# Mutating a nanobody against a bacterial copper amine oxidase

The starting design was a nanobody modelled against a largely loop-built surface of a bacterial copper amine oxidase, possibly a single domain of the protein. All structures and outcomes here were computed rather than measured.

Target: MTVHRHPSCGCCGGWVQHMRQAGFPVNVVNVDDVMTPKRRLGVPDTQASCHTTEVAGYVVEGHVPAGDIQRLLRERPAARGLVLPGMPLGSPGMEVADGRRQAYTVQLLGHDGRLSTFQHHPASAGKRSPAR

Starting nanobody: QLQLVESGGGLVQPGGSLRLSCAASGFTFRYSDMAWVRQPHGKGLEYIATIDDFLGSPWYSDSVKGRFTISRDNAKNTLYLQMNSLKPEDTAMYYCARLEHDENLYVREYKGQGTQVTVSS

Predicted structure:
């Protein structure tokens, strides 16, 4: 897979490590303008995240879990790829130590730009909630 | 020394609006990822919105998407949350948070003291 990111992006490193641990060969391409690969690959502005990945002819935008990418590559739907906008807490590269996770949904981006649910990831309160 | 001071909370009727502010100091706000986190009484923390330092790209939880808007003013070191169409279930203590990334470690979270939002008829 090829990951396009700005060299100053901190959260992308954790995501790249997650991909490599799942067995994906990762090539990191540093870009000055991260919007250039997004526009080229058809990622809507409303779905943008800090990095943009290309794998097996699909776009993967943002902190998408490796399991969802593995399912994408297994099922091979007729689509542009997967999108997860921003950086949801507890997604790969955004983990907190107590295991807390915010609910988020990975969307399938159709060739027509329509979104549909690919995978819902439920919230987790972790082992102990901090007082603040 | 890091400080985050939330303001703008209060009592509001359902369907109303509030704008929260967070004054930040003691760190380089311009290069920090920021969030709004809420805690309803007797419940756990819920991250409701984040905004990255690089693109200003927001993320919203499903519970607030379409109703709340996160924004930042880097010149004033201030984070904002515009809350529209408020519901009783939005009643919570609202915290401003700085998110600190380590490439190989967990995200560290630094929260302020919070501001109470109460939505009641």
């Amino acid at each position: 897979m090829t990951v396009h990111r700005h060299p100053s992006c901190g959260c992308c490193g954790g995501w790249v490590q997650h991909m490599r641990q799942a067995g994906f060969p990762v090539n990191v391409v540093n870009v000055d303008d991260v919007m250039t690969p997004k526009r080229r690959l058809g990622v809507p502005d409303t779905q943008a995240s800090c990095h943009t990945t290309e794998v097996a002819g699909y776009v993967v935008e943002g902190h998408v879990p490796a399991g969802d990418i593995q399912r994408l590559l297994r099922e091979r739907p007729a689509a542009r790829g997967l999108v997860l906008p921003g950086m949801p807490l507890g997604s790969p590269g955004m983990e907190v130590a107590d295991g807390r996770r915010q609910a988020y949904t990975v969307q399938l981006l159709g060739h027509d730009g329509r979104l549909s649910t690919f995978q819902h990831h439920p919230a987790s309160a972790g082992k102990r909630s901090p007082a603040r | 020394q890091l400080q985050l001071v939330e303001s703008g909370g209060g009592l509001v009727q359902p369907g109303g609006s509030l704008r929260l502010s967070c004054a930040a100091s003691g760190f380089t706000f311009r290069y920090s990822d920021m969030a709004w986190v809420r805690q309803p009484h007797g419940k756990g923390l819920e991250y409701i919105a984040t905004i990255d330092d690089f693109l200003g790209s927001p993320w919203y939880s499903d519970s607030v998407k379409g109703r709340f808007t996160i924004s930042r003013d880097n010149a004033k070191n201030t984070l904002y949350l515009q809350m529209n169409s408020l519901k009783p279930e939005d009643t919570a203590m609202y915290y401003c948070a700085r998110l600190e990334h380590d490439e190989n470690l967990y995200v560290r979270e630094y929260k302020g003291q919070g501001t109470q939002v109460t939505v009641s008829s």

Numbering is sequential along each chain, with no antibody scheme. Binder Asp33, Thr50 and Asp52 gathered around target Met87, while binder Trp59 lay against target Gly86, Pro88 and Gln102. Binder Tyr106 and Val107 followed the target's Met94 to Ala97 stretch, and binder Glu109 formed a salt bridge with target Arg100. Each design mutated the best binder so far, called the parent.

## Val52, Glu99, Trp106 and Tyr107

Valine in place of Asp52, glutamate in place of Leu99, tryptophan in place of Tyr106 and tyrosine in place of Val107 seemed very unfavorable to predicted binding. The old residues had touched target Met87 and Met94 to Ala97. No reliable pose emerged, and this design alone could not single out a cause.

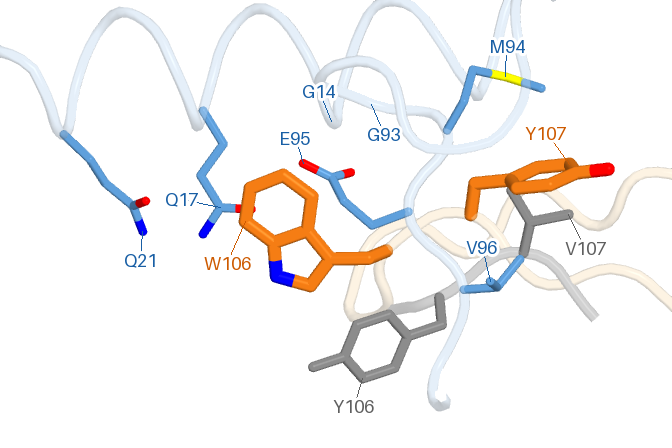
Tyrosine in place of Val107 and tryptophan in place of Tyr106 near target Gly93 to Val96, with old side chains gray, new ones orange and target residues blue. Dashes in these pictures mark polar contacts in a single prediction; some don't hold up in repeat predictions, and the text doesn't count them.

## Trp50

The variant with tryptophan in place of Thr50 was predicted to bind less tightly than the parent. Threonine had rested on target Met87, and the mutant could not be placed confidently. Perhaps the indole lacked room among these neighbors.

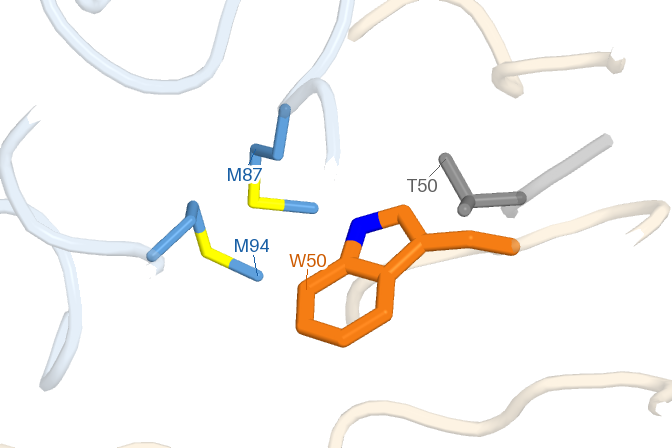
Tryptophan in place of Thr50, with target Met87 and Met94.

## Gln104

Glutamine in place of Asn104 brought essentially no predicted change from the parent. Neither amide touched the target consistently, so the extra methylene probably had little to affect.

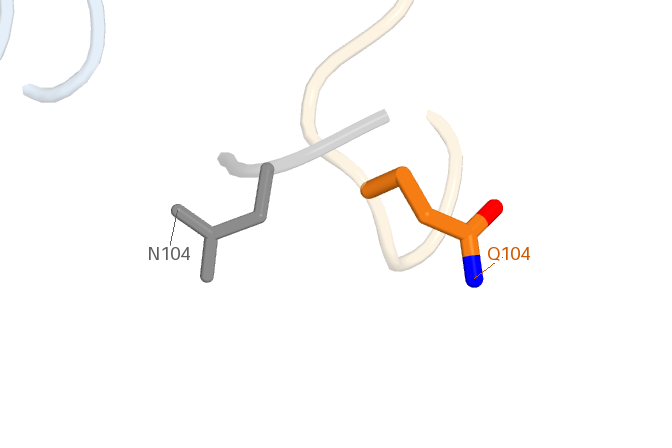
Glutamine in place of Asn104, with the old binder overlaid on the new pose and no target residue nearby.

## Tyr107

With tyrosine in place of Val107, the modelled complex was far less stable. Valine had packed against target Met94 and made a backbone-to-backbone hydrogen bond with target Glu95. Tyrosine gave no dependable pose, suggesting that this close approach cannot accommodate a large ring.

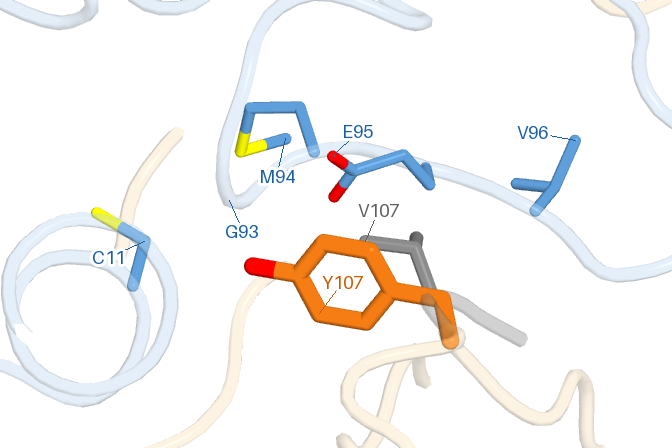
Tyrosine in place of Val107, with target Cys11 and Gly93 to Val96.

## Trp50, His53, Leu59 and Leu106

Tryptophan in place of Thr50, histidine in place of Asp53, and leucine in place of both Trp59 and Tyr106 appeared highly favorable to predicted binding. This became the parent.

In a shifted pose, Trp50 covered target Gly86 and Met87 and hydrogen-bonded to the Met87 backbone. Leu59 traded target Pro88 and Gln102 for Ala48, Ser49, Cys50 and Met87, keeping Gly86. Leu106 held target Glu95 and Ala97 but lost Val96, and position 53 still had no steady contact. Binder Asp33 and Asp52 left target Met87, while binder Phe54 reached target Ser8 and Cys9.

Since Trp50 alone had hurt, the smaller Leu59 may have made room for it, although that pair was never tested separately.

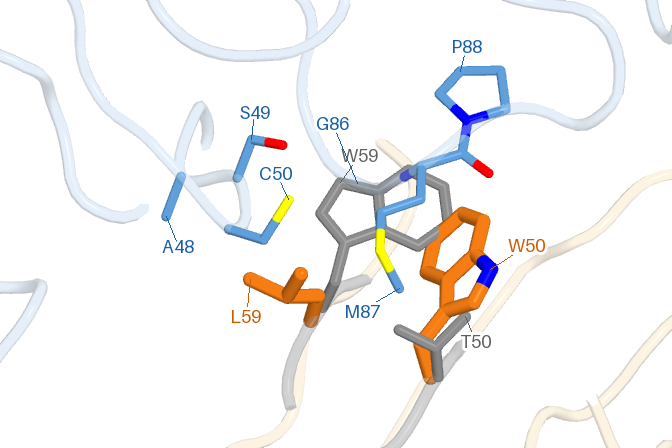
Leucine in place of Trp59 and tryptophan in place of Thr50, overlaid on the new pose near target Ala48 to Cys50 and Gly86 to Pro88.

## Val100

The complex with valine in place of Glu100 was predicted to be much weaker than the parent's. Neither residue steadily touched the target, yet binder Trp50 lost target Gly86 and its hydrogen bond to Met87, and binder Leu55 lost target His6. The glutamate may support the binding surface indirectly.

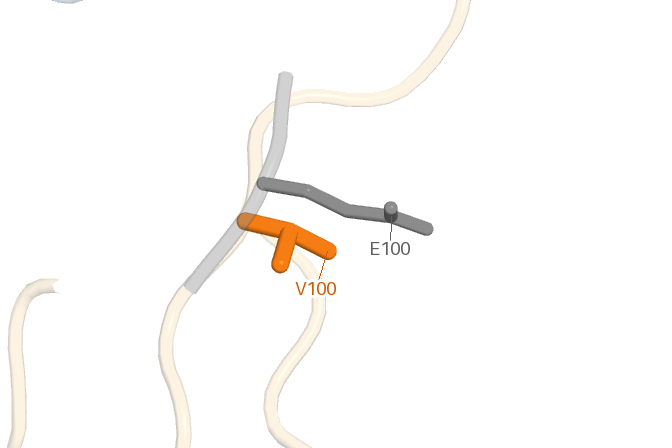
Valine in place of Glu100, with no target residue close enough to draw.

## Trp106

Tryptophan in place of Leu106 was a large predicted regression from the parent. Leucine had lain against target Glu95 and Ala97, whereas tryptophan left the pose uncertain. Tyrosine had also fitted here, so the broader double ring may have been the problem.

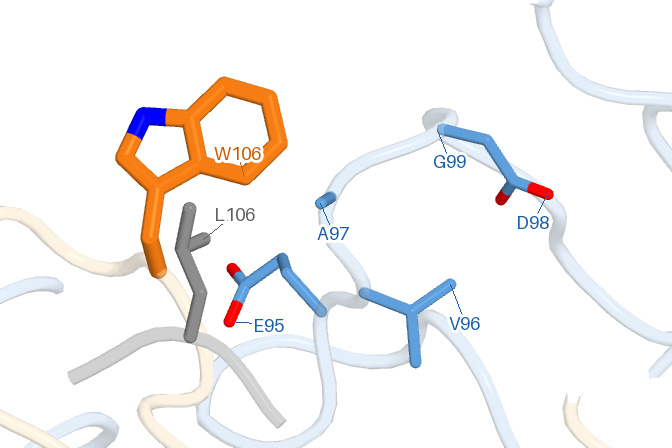
Tryptophan in place of Leu106, beside target Glu95 to Gly99.

## Leu50 and Gln59

With leucine in place of Trp50 and glutamine in place of Leu59, the computed complex was less stable. Leu50 still touched target Met87, but its side chain had no hydrogen-bond donor. In the shifted pose, polar Gln59 met only target Pro88, abandoning the patch leucine had covered. Either loss could have mattered.

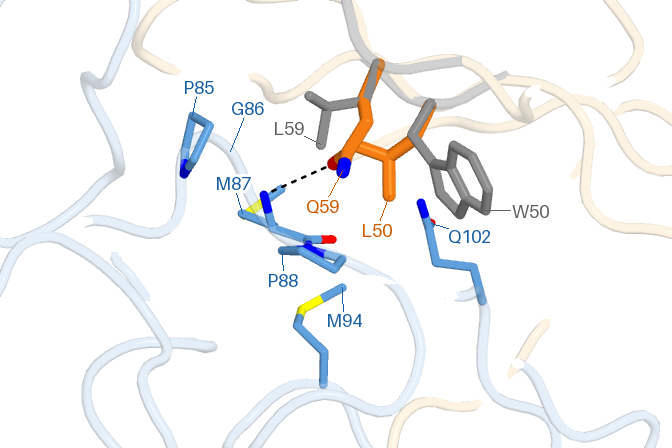
Glutamine in place of Leu59 and leucine in place of Trp50, overlaid near target Pro85 to Pro88.

## Ile54, Asp56, Trp59 and Tyr106

Isoleucine in place of Phe54, aspartate in place of Gly56, tryptophan in place of Leu59 and tyrosine in place of Leu106 seemed unfavorable to modelled binding. Ile54 exchanged target Ser8 for Val34, position 56 stayed without steady contact, and Tyr106 regained target Val96. Trp59 lost target Ala48 to Cys50, and binder Trp50 slid toward target Pro88 and Leu89. That would fit two tryptophans crowding each other, without proving it.

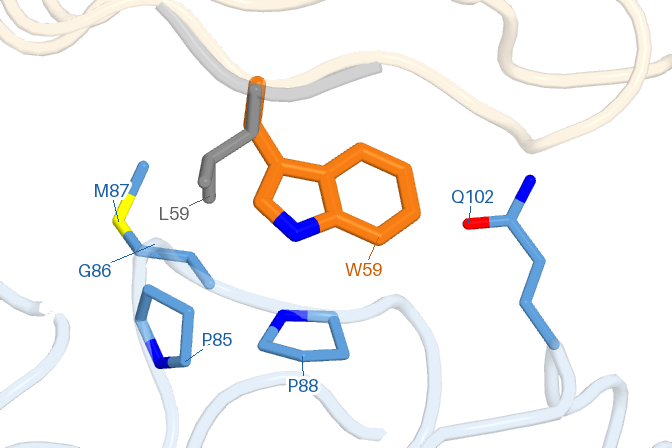
Tryptophan in place of Leu59, overlaid near target Pro85 to Pro88 and Gln102.

## Thr50 and Ile54

The variant with threonine in place of Trp50 and isoleucine in place of Phe54 was expected to bind less tightly than the parent. Thr50 only grazed target Met87, without the hydrogen bond, and Ile54 again swapped target Ser8 for Val34. The pose moved, costing binder Tyr47 its backbone hydrogen bond to target Gln102.

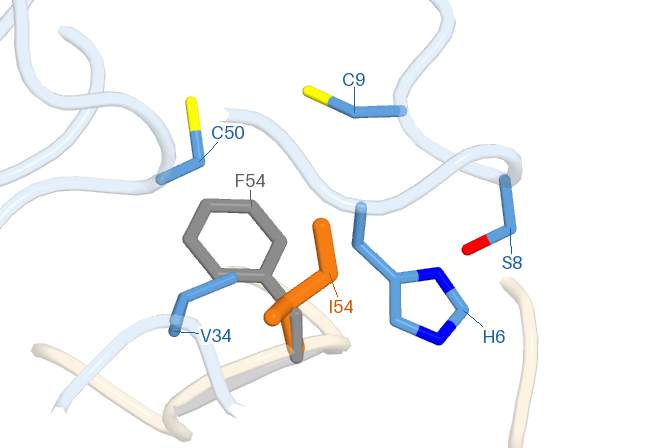
Isoleucine in place of Phe54, overlaid near target His6, Ser8, Cys9 and Val34.

## Tyr101

Tyrosine in place of His101 was a predicted improvement and became the parent. In the previous parent, histidine had touched target Cys11 and hydrogen-bonded to the target's Gly93 backbone. Tyrosine gave up that bond but covered target Gly10 and Cys11, while binder Leu105 gained target Gln17. Glycine leaves its backbone exposed, which plausibly suited the larger ring.

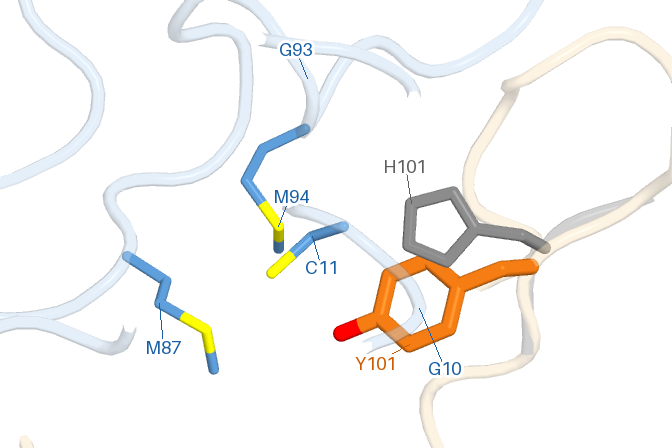
Tyrosine in place of His101, with target Gly10, Cys11 and Gly93.

## Val50

With valine in place of Trp50, the predicted complex was far less stable. Valine lost target Gly86 and Met87 and merely brushed Gln102. As the pose shifted, binder Phe54 and Leu55 lost target Ser8 and His6, respectively, suggesting that the indole had helped position them.

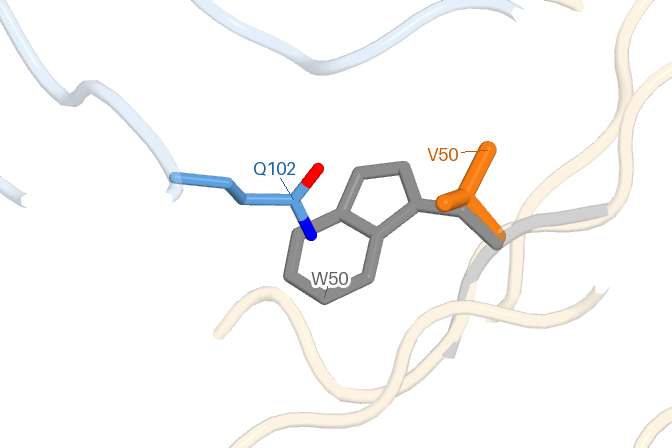
Valine in place of Trp50, overlaid near target Gln102.

## Phe50, Ser54, Ser55 and His101

Phenylalanine in place of Trp50, serine in place of both Phe54 and Leu55, and histidine in place of Tyr101 looked strongly unfavorable to predicted binding. No trustworthy pose remained. The mutations removed the donor to target Met87, the nonpolar cover on target His6 and the ring on target Gly10, so several losses probably added up.

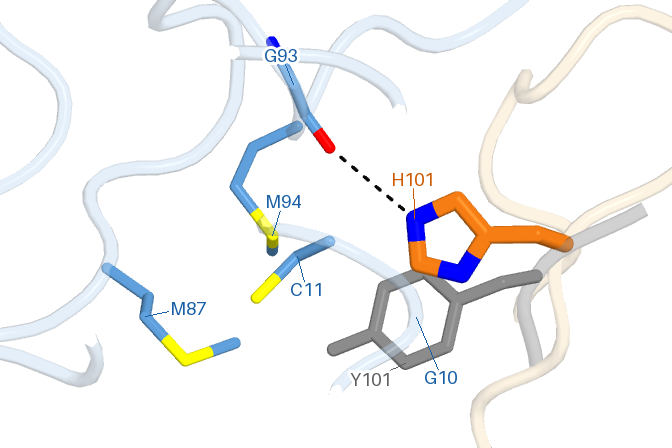
Histidine in place of Tyr101, with target Gly10, Cys11 and Met87.

## Gly105

The variant with glycine in place of Leu105 was predicted to bind about as tightly as the parent, which was kept. Leucine had leaned on target Gly14 and Gln17, while glycine barely reached target Gly93. Those helix contacts apparently contributed little overall.

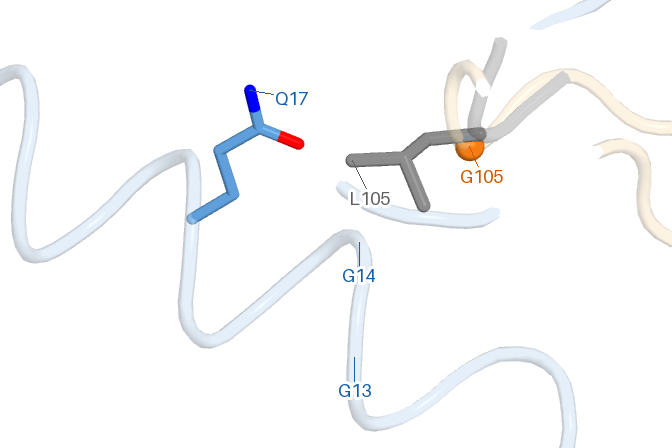
Glycine in place of Leu105, with target Gly13, Gly14 and Gln17.

## Asn50

Asparagine in place of Trp50 was a computed step back from the parent. It kept the hydrogen bond to the target's Met87 backbone, but lost the packing on Gly86 and Met87, and the pose shifted. The setback was smaller than with valine, suggesting that both the donor and the ring mattered.

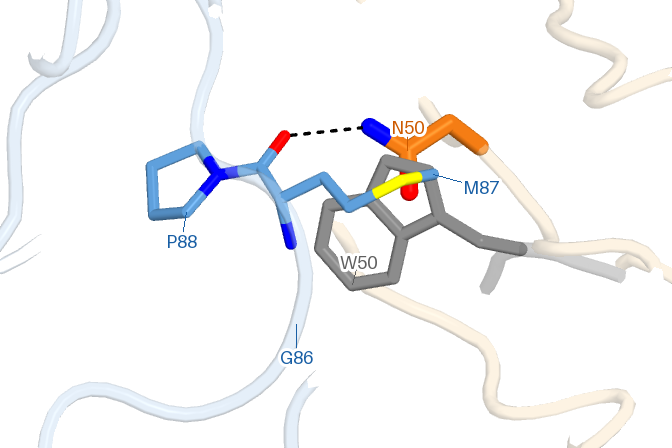
Asparagine in place of Trp50, overlaid near target Gly86 to Pro88.

## Asn110

With asparagine in place of Tyr110, the modelled complex was much less stable. Neither residue made lasting contact with the target, so the contacts do not explain this result.

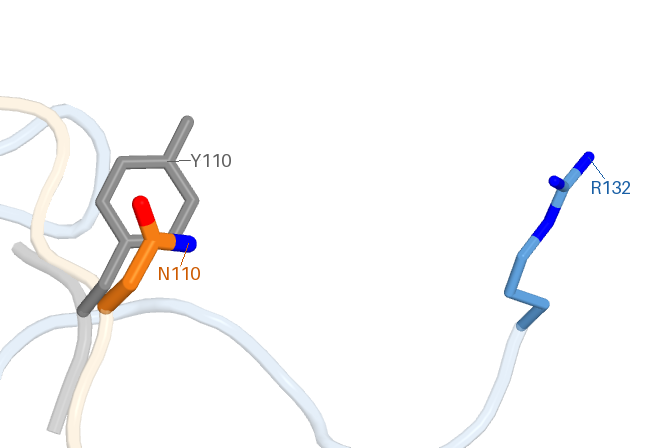
Asparagine in place of Tyr110, with target Arg132.

## Lys31 and Lys108

Lysine in place of both Tyr31 and Arg108 seemed favorable to predicted binding, and the pair was kept. Neither position steadily touched the target before or after, leaving the gain unexplained and the credit undivided.

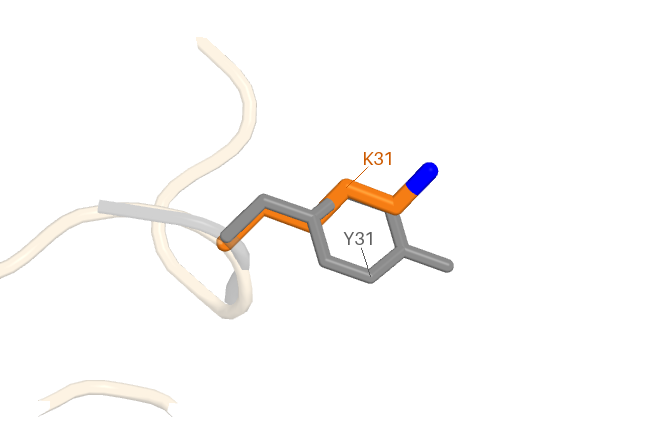
Lysine in place of Tyr31, with no target residue close enough to draw.

## The resulting nanobody

That design was the best overall, predicted to be far better than the start. It carried Lys31, Trp50, His53, Leu59, Tyr101, Leu106 and Lys108.

Final nanobody: QLQLVESGGGLVQPGGSLRLSCAASGFTFRKSDMAWVRQPHGKGLEYIAWIDHFLGSPLYSDSVKGRFTISRDNAKNTLYLQMNSLKPEDTAMYYCARLEYDENLLVKEYKGQGTQVTVSS

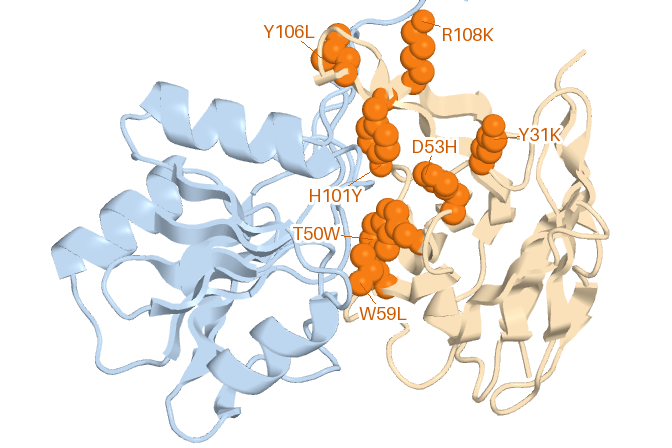
The final complex, with the target pale blue, the binder pale orange and the mutated side chains as orange spheres.

## What this target wants

The predictions favor a large ring with a hydrogen-bond donor at binder position 50, set against target Gly86 and Met87. Tryptophan served with Leu59 beside it, reaching target Ala48 to Cys50, but hurt when added alone to the start. They also favor Tyr101 over target Gly10 and Cys11, and compact Val107 with Leu106 along target Met94 to Ala97.

The best model also kept nonpolar Phe54 and Leu55 on target His6, Tyr47 on target Leu89 and Gln102, and acidic Glu109 opposite target Arg100. Binder positions 104 and 105 tolerated the mutations tried.

The predictions argue against shrinking Trp50 once this pose is established, and against tryptophan at 106 or tyrosine at 107. They also favor keeping binder Glu100 and Tyr110, whose replacement was costly even though neither steadily touched the target.